Substitutions in a nanobody against an NHL repeat-containing protein

The target is an NHL repeat-containing protein from Rotaria.

Target sequence: MFICDHNNKRVQRWLKNDTHGQTIIANISCWGLAMDKEGSLHVSDNEHRVTKWPSSQIVAGGHGQGPALNQLGQPVHLFVDEHKSVFVADALHNRVMQWPLGAKEGILVAGANEVDSTVDYLNSPTAVIVDHMGTIYVADYNNHRIVRWFNGSTSGHVIMAEQGVGIGIPQVPYPYDLAFDRQGNLYVTELLNSRIRMFPIDKISCVKRTCQKFVIS

Starting nanobody, numbered sequentially along the chain: QLQLQESGPGLVKPSETLSLTCTVSGGPILGLLIIDSWIRQPPGKGLEWIGHIDHTRRTIYNPSLENRVTISVDTSKNQFSLKLSSVTAADTAVYYCARTEAPSPSSPITYYRGQGTLVTVSS

In silico complex, binder last:
Amino acid sequence: MFICDHNNKRVQRWLKNDTHGQTIIANISCWGLAMDKEGSLHVSDNEHRVTKWPSSQIVAGGHGQGPALNQLGQPVHLFVDEHKSVFVADALHNRVMQWPLGAKEGILVAGANEVDSTVDYLNSPTAVIVDHMGTIYVADYNNHRIVRWFNGSTSGHVIMAEQGVGIGIPQVPYPYDLAFDRQGNLYVTELLNSRIRMFPIDKISCVKRTCQKFVIS
Amino acid sequence: QLQLQESGPGLVKPSETLSLTCTVSGGPILGLLIIDSWIRQPPGKGLEWIGHIDHTRRTIYNPSLENRVTISVDTSKNQFSLKLSSVTAADTAVYYCARTEAPSPSSPITYYRGQGTLVTVSS
């Protein structure tokens, strides 16, 4: 298991039965961790970049803080797909960027410039995962929702919200982490309620309606 | 070490405004994965969430209180505050400030709570 120990500026590895962690990366104010299929660890940090380890190669950002295609502002969670593309939730710039293997700049894959679609406008997105169909799922943290972009789509679709969205009933409060289980169900971690929600993703549920939600306590 | 400390008057007259301040020491007042909250516990009852404020100063309030509640931040003093207007005896409770945070997305969620301060609404 790998842990970002942000406050001590290190990444640690913990094996089963360890009484203390082994520091594998030092002097890094890390945010997110992702492993590729070959066992390389990808780390986002406060230097506005994603680095691949053990090589320490910069694979995304690394040109200072900013909204340019070769920059990142606050890279939080990241996802690495089977093609070694790095997907980054760039919370400061309200976007998700994809960096294909070897790319010198990222591709905007979720989020939009302001105004014309409230669904495409992200607010401090904190997590991104991609399914085997290339569908991008985003934890839209400060909009209290989960949004999905189908592969090749320019528009997102809200797939997870509380019952009675928008009228005095709390939305999914501060979703900040996403994961799939082995059955393809989407799990969402909510910061404020200290709970994990399961969201079954199946073809029938997504065809009939945006999505269904479950609460797992 | 992060610490939260409530301050404010312990006695408030009916129809007036209850005003409390939480001072945060050992950490920043605002941050992406930082949620600062007010909660209360009326005598003999469970905890009730009042509301919270996030890193953008956006607030969400308990719907039963939202017309009477204001939560704000003073970054120069590293404080966040609660104002509850038009109080009645039903607002008598121990009031706590609290924080939920994660140092990073891959870190465990940490929950902090102050010691609490009793506020009595009485003539």

Every structure and outcome here is a computational prediction, and none is a laboratory measurement.

1. The binder takes valine in place of Ile35, histidine in place of Asp54 and serine in place of Arg58. It scores far below its parent, the best design so far, here the starting nanobody. In the parent, Ile35 and Asp54 lie against target Tyr174, with Asp54 also hydrogen-bonding to it, while Arg58 bonds to the backbone of target Asn142. The variant cannot be placed reliably, so no single substitution can be blamed, and all are discarded.

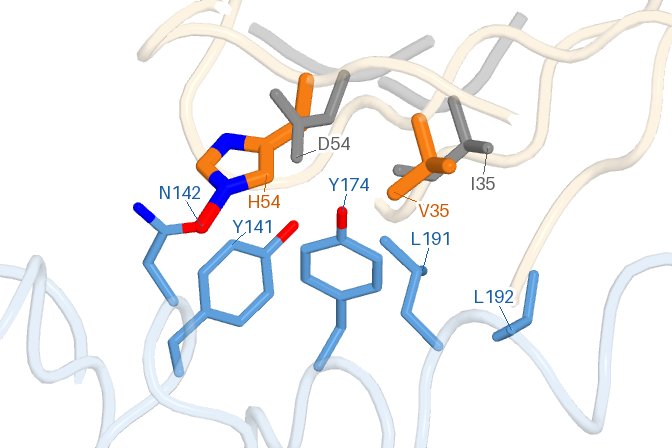
Valine in place of Ile35 and histidine in place of Asp54 near target Asn142 and Tyr174, with old side chains gray, new ones orange and target residues blue. Only one of the repeated predictions is pictured each time, with dashes for its possible hydrogen bonds; some don't hold up in repeat predictions, and the text doesn't count them.

2. Valine in place of Leu33, tryptophan in place of Ser37 and leucine in place of Ser107 make a far poorer predicted binder. The parent's Leu33 sits against target Trp31 and Tyr141, Ser107 hydrogen-bonds to the backbone of target Cys4, and Ser37 has no consistent partner. Valine has less reach and leucine lacks serine's hydroxyl, but without a dependable model of the variant these remain possible causes. The parent stays.

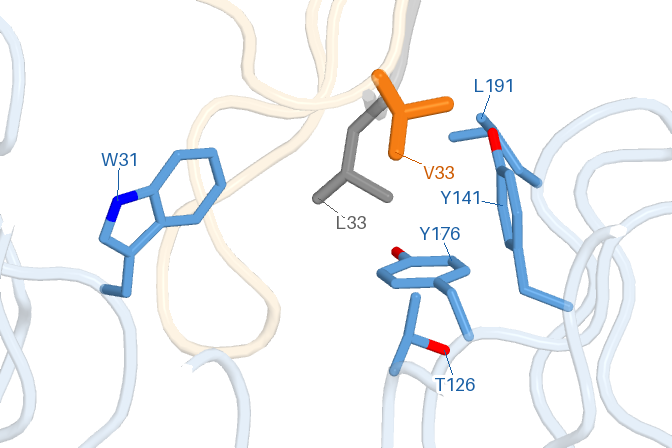
Valine in place of Leu33, overlaid on the parent's pose beside target Trp31 and Tyr141.

3. Glutamate in place of the binder's Thr59 is predicted to be neutral. Neither side chain keeps in contact with the target, which probably explains why this CDR2 position tolerates a new charge. Threonine is retained.

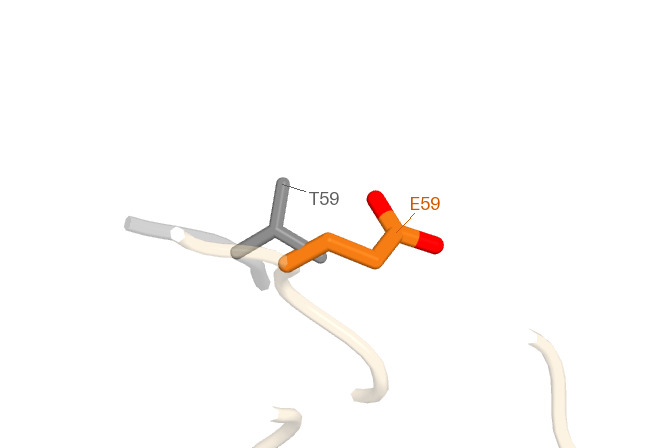
Glutamate in place of Thr59, with no target residue near enough to show.

4. With leucine in place of Pro103, in CDR3, the binder scores about level with the parent. Proline only grazes target His6, Asn7 and Trp31, whereas leucine rests against Asn7. A hydrocarbon side chain may have little to offer that polar amide, and the substitution is not kept.

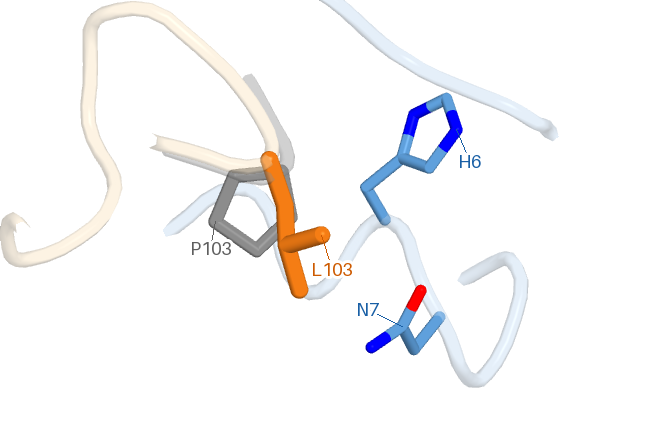
Leucine in place of Pro103 beside target His6 and Asn7.

5. Tyrosine in place of Ile60, in CDR2, gives a better predicted binder. Isoleucine hardly reaches target His144 and Tyr174, while tyrosine both lies against His144 and hydrogen-bonds to it. A longer side chain with a polar tip seems well suited to this histidine. Elsewhere, binder Leu32, Pro103 and Ser104 gain contact with target Ala91, Asn7 and His6, respectively. This variant becomes the parent.

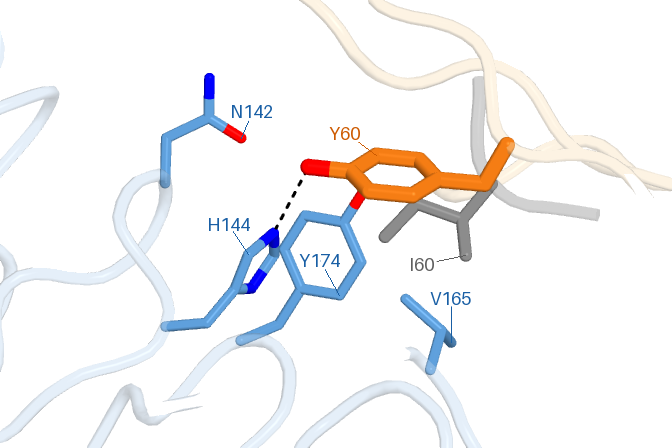
Tyrosine in place of Ile60 near target His144 and Tyr174.

6. Isoleucine in place of Leu32, glutamate in place of Pro103 and glycine in place of Ile109 are together predicted to be beneficial. Binder residue 32 trades packing with target Ala91 and Tyr141 for Trp31, and its backbone hydrogen bond to Tyr141 passes to binder Leu33. Glu103 hydrogen-bonds to target Asn7, despite the nearby negative charge of target Asp5. Gly109 gives up side-chain packing but bonds through its backbone to target Tyr176, which binder Ala102 now also meets. Removing bulk may let CDR3 settle around that tyrosine, though the credit cannot be divided. All three substitutions carry forward.

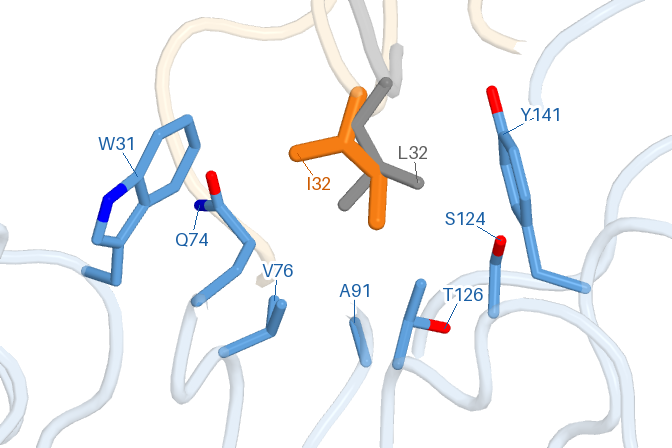
Isoleucine in place of Leu32 among target Trp31, Gln74, Val76, Thr126 and Tyr141.

7. This trial puts glutamine in place of Asp54, asparagine in place of Thr56 and isoleucine in place of Ser104, and scores far below the parent. The outgoing binder residues are all compact: Asp54 and Thr56 hydrogen-bond to target Tyr174 and Asn142, respectively, and Ser104 lies against target Cys4. Larger side chains might crowd these sites, but the prediction finds no convincing arrangement to inspect. The parent is unchanged.

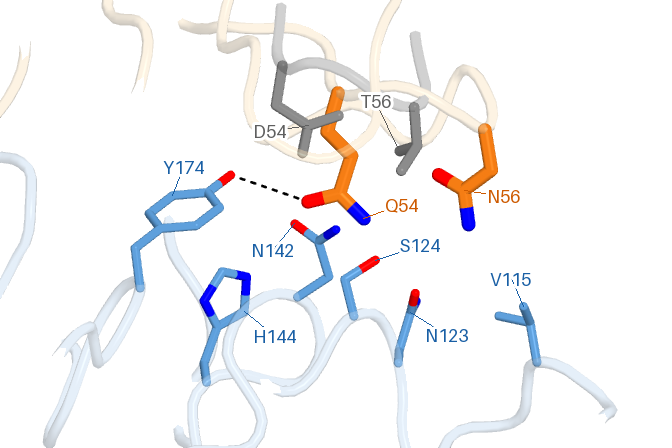
Glutamine in place of Asp54 and asparagine in place of Thr56 near target Asn142 and Tyr174.

8. Asparagine in place of Asp54, isoleucine in place of Arg58 and isoleucine in place of Tyr60 are predicted to be neutral as a set. Binder Asn54 keeps the hydrogen bond to target Tyr174 and adds another to Asn142. The isoleucines, however, cannot reproduce the bonds to the target's Asn142 backbone and His144. Gains and losses may cancel, and the set is not adopted.

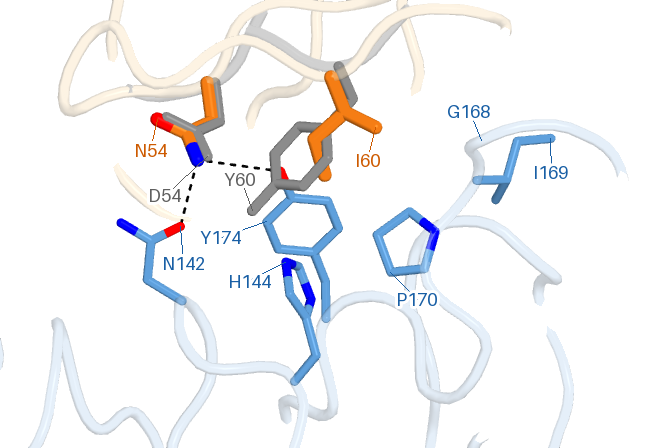
Isoleucine in place of Tyr60 and asparagine in place of Asp54 near target Asn142, His144, Pro170 and Tyr174.

9. With tyrosine in place of Asp54, asparagine in place of Glu103 and arginine in place of Ser106, the nanobody is a much poorer predicted binder. In the parent, Asp54 bonds to target Tyr174, Glu103 bonds to target Asn7, and Ser106 just brushes target Asp177. Added bulk at 54 or 106 could be the problem, but the variant's position is too uncertain for contacts to tell us. It is dropped.

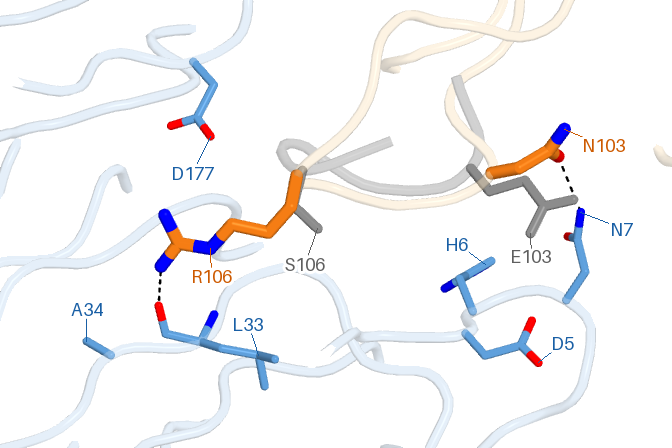
Asparagine in place of Glu103 and arginine in place of Ser106 near target Asp5, Asn7 and Asp177.

10. Methionine in place of Leu33, tryptophan in place of Tyr60 and tryptophan in place of Thr100 are predicted to be strongly deleterious. Binder Met33 preserves leucine's contacts. Trp60 still lies against target His144 but loses the hydrogen bond, and Trp100 spreads along the target from Leu191 to Ser194. Meanwhile, binder Ile32 loses target Gln74 and binder Pro105 loses target Trp31. The added surface apparently fails to make up for the disturbed interactions, and the parent stands.

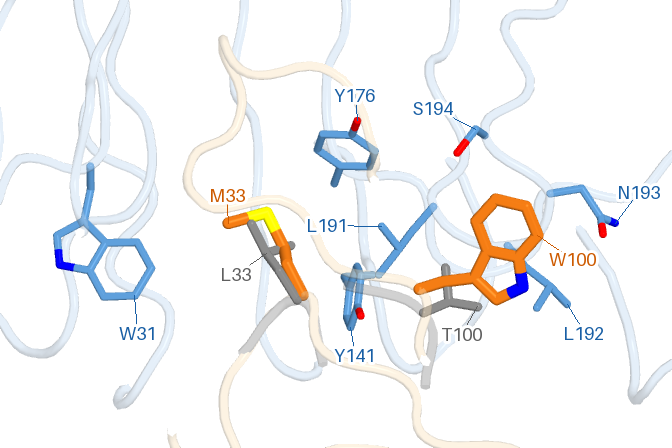
Methionine in place of Leu33 and tryptophan in place of Thr100 with target Trp31, Tyr141 and Leu191 to Ser194.

11. A binder with threonine in place of Pro108 scores below the parent. Both residues make only glancing contact with target Tyr176, so the contacts do not explain the drop. Proline restricts backbone rotation and may help hold CDR3 in shape; it is retained.

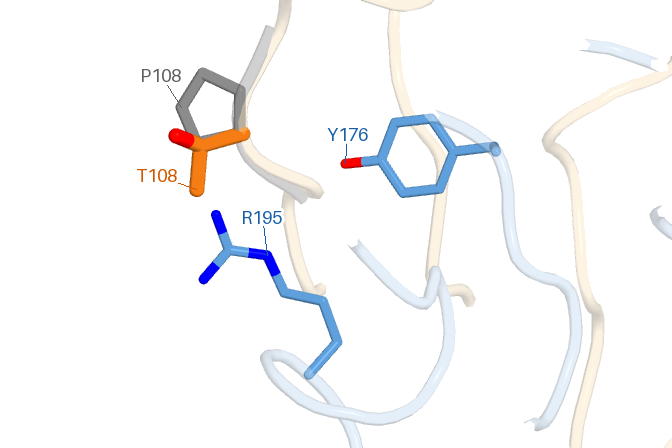
Threonine in place of Pro108 near target Tyr176 and Arg195.

12. Phenylalanine in place of Leu33, isoleucine in place of Tyr60 and isoleucine in place of Gly109 yield a far poorer predicted binder. Phe33 extends its packing to target Val76 and Thr126, and the backbone bond to target Tyr141 moves to binder Ile32. Ile60 and Ile109 still touch the target but forfeit the hydrogen bonds to its His144 and Tyr176. Binder Ser104 also loses target Cys4, and binder Pro105 loses target Trp31 and Val76, suggesting a less well seated CDR3. Nothing carries forward.

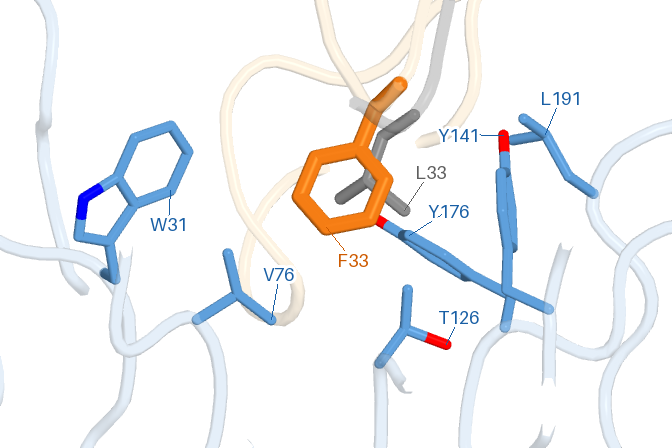
Phenylalanine in place of Leu33 among target Trp31, Val76, Thr126, Tyr141 and Tyr176.

13. The binder receives phenylalanine in place of Leu33, asparagine in place of Asp54 and isoleucine in place of Tyr60, and scores about the same as the parent. Phe33 adds contact with target Thr126 and Asn54 bonds to target Asn142, while Ile60 scarcely reaches target His144. This variant differs from that of trial 12 only in having Asn54 and Gly109, so one or both should account for its much better showing. The parent remains as it is.

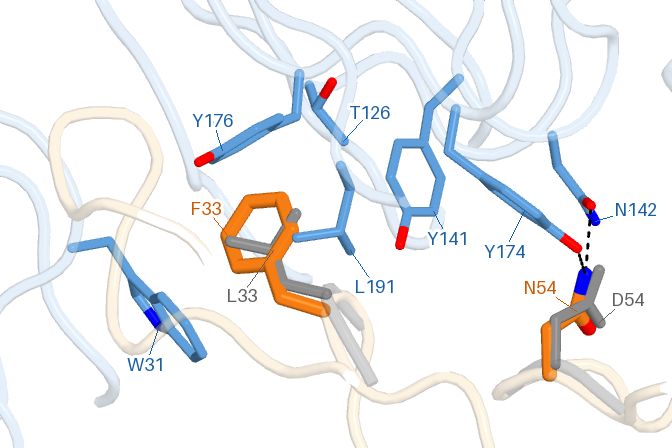
Phenylalanine in place of Leu33 and asparagine in place of Asp54 near target Trp31, Tyr141, Asn142 and Tyr174.

14. Arginine in place of Asp54, valine in place of Thr56 and lysine in place of Ser106 are predicted to be highly deleterious. The parent's Asp54 and Thr56 hydrogen-bond to target Tyr174 and Asn142, and its Ser106 sits just within reach of target Asp177. Arginine may be too long for the site, and valine lacks threonine's hydroxyl, but no trustworthy complex emerges to test either idea. The variant is set aside.

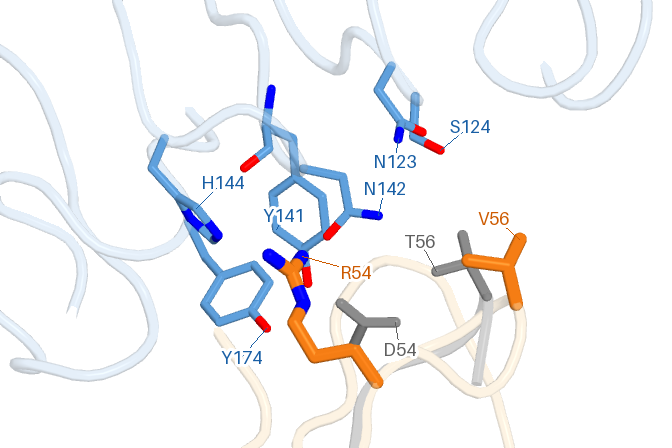
Arginine in place of Asp54 and valine in place of Thr56, overlaid on the parent's pose near target Asn142 and Tyr174.

15. With asparagine in place of Asp54 alone, the binder scores above the parent. Unlike a carboxylate, an amide can donate as well as accept hydrogen bonds, and Asn54 engages target Asn142 while keeping Tyr174. Binder Ile32 and His55 also gain packing against target Tyr141 and Asn142, respectively. This suggests that the accompanying substitutions in trials 8 and 13, both of which remove Tyr60, mask the benefit. The variant becomes the parent.

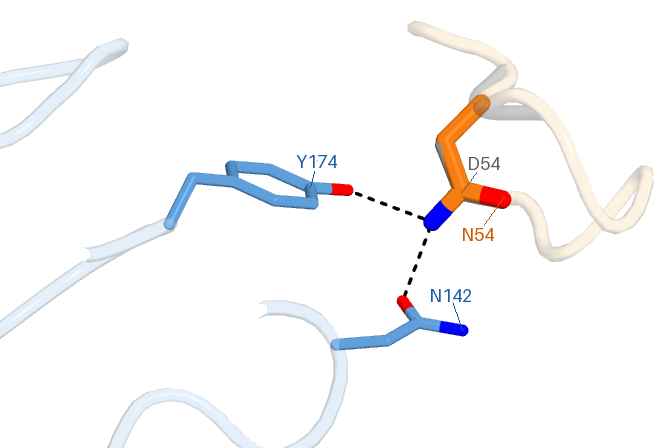
Asparagine in place of Asp54 beside target Asn142 and Tyr174, with the old binder overlaid on the new pose.

16. Proline in place of Glu103 makes a much poorer predicted binder. The hydrogen bond to target Asn7 disappears, and proline merely skims target Tyr176. The nanobody shifts, its Ser104 leaving target Cys4 and its Pro105 leaving target Val76 and His77. Glutamate therefore appears to anchor the present CDR3. Earlier parents accommodate proline here, so the cost may depend on the other substitutions made since. Glu103 stays.

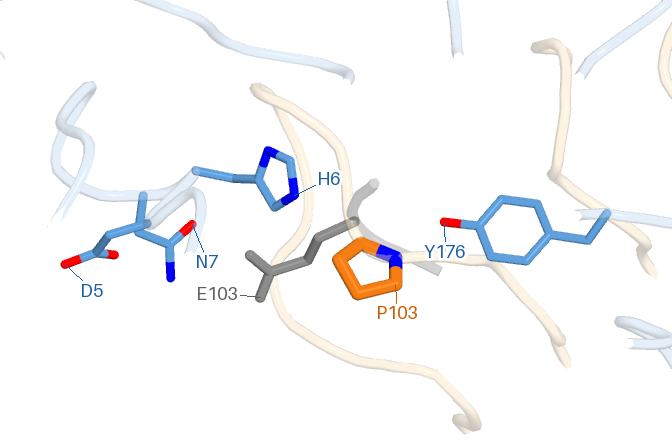
Proline in place of Glu103 with target Asp5, His6, Asn7 and Tyr176.

The best design overall comes from trial 15 and carries isoleucine in place of Leu32, asparagine in place of Asp54, tyrosine in place of Ile60, glutamate in place of Pro103 and glycine in place of Ile109. It is a far better predicted binder than the starting nanobody, and its interface is modelled with confidence.

Final sequence: QLQLQESGPGLVKPSETLSLTCTVSGGPILGILIIDSWIRQPPGKGLEWIGHINHTRRTYYNPSLENRVTISVDTSKNQFSLKLSSVTAADTAVYYCARTEAESPSSPGTYYRGQGTLVTVSS

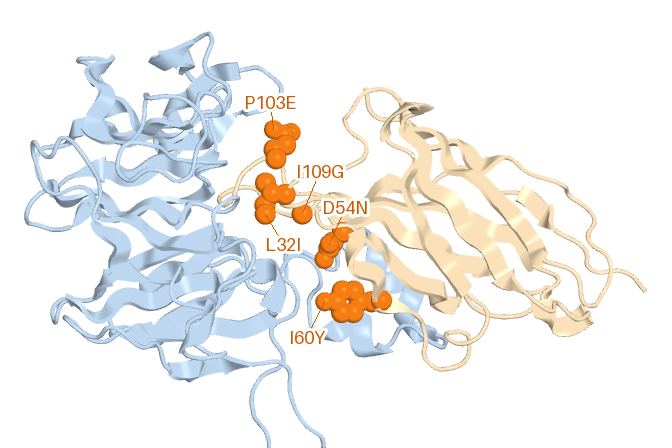
The whole final complex, with the target pale blue, the binder pale orange and side chains that differ from the start as orange spheres.

Against this target, the predictions favor hydrophobic packing from CDR1 and hydrogen bonding from CDR2. In CDR1, aliphatic Ile32 and Leu33 cover target Trp31 and Tyr141, and Ile35 meets target Tyr174. In CDR2, His52, Asn54, His55, Thr56 and Arg58 form a polar network with target Ser124, Asn142 and Tyr174. The best-supported choices, each tested alone, are a compact amide at binder position 54 and a tyrosine at 60 that can bond to target His144.

In CDR3, the predictions favor glutamate at 103 to reach target Asn7, and proline at 108, perhaps for loop shape. Binder Pro105 rests on target Trp31, Val76 and His77. Glycine at 109 bonds through its backbone to target Tyr176, although its contribution is never isolated.

The predictions argue against restoring proline at binder position 103 or putting threonine at 108. They also disfavor every combination with a side chain larger than asparagine at 54, though other substitutions may share the blame. Finally, extra hydrophobic bulk is expected to be a poor trade when it comes with lost hydrogen bonds and loosened CDR3 contacts.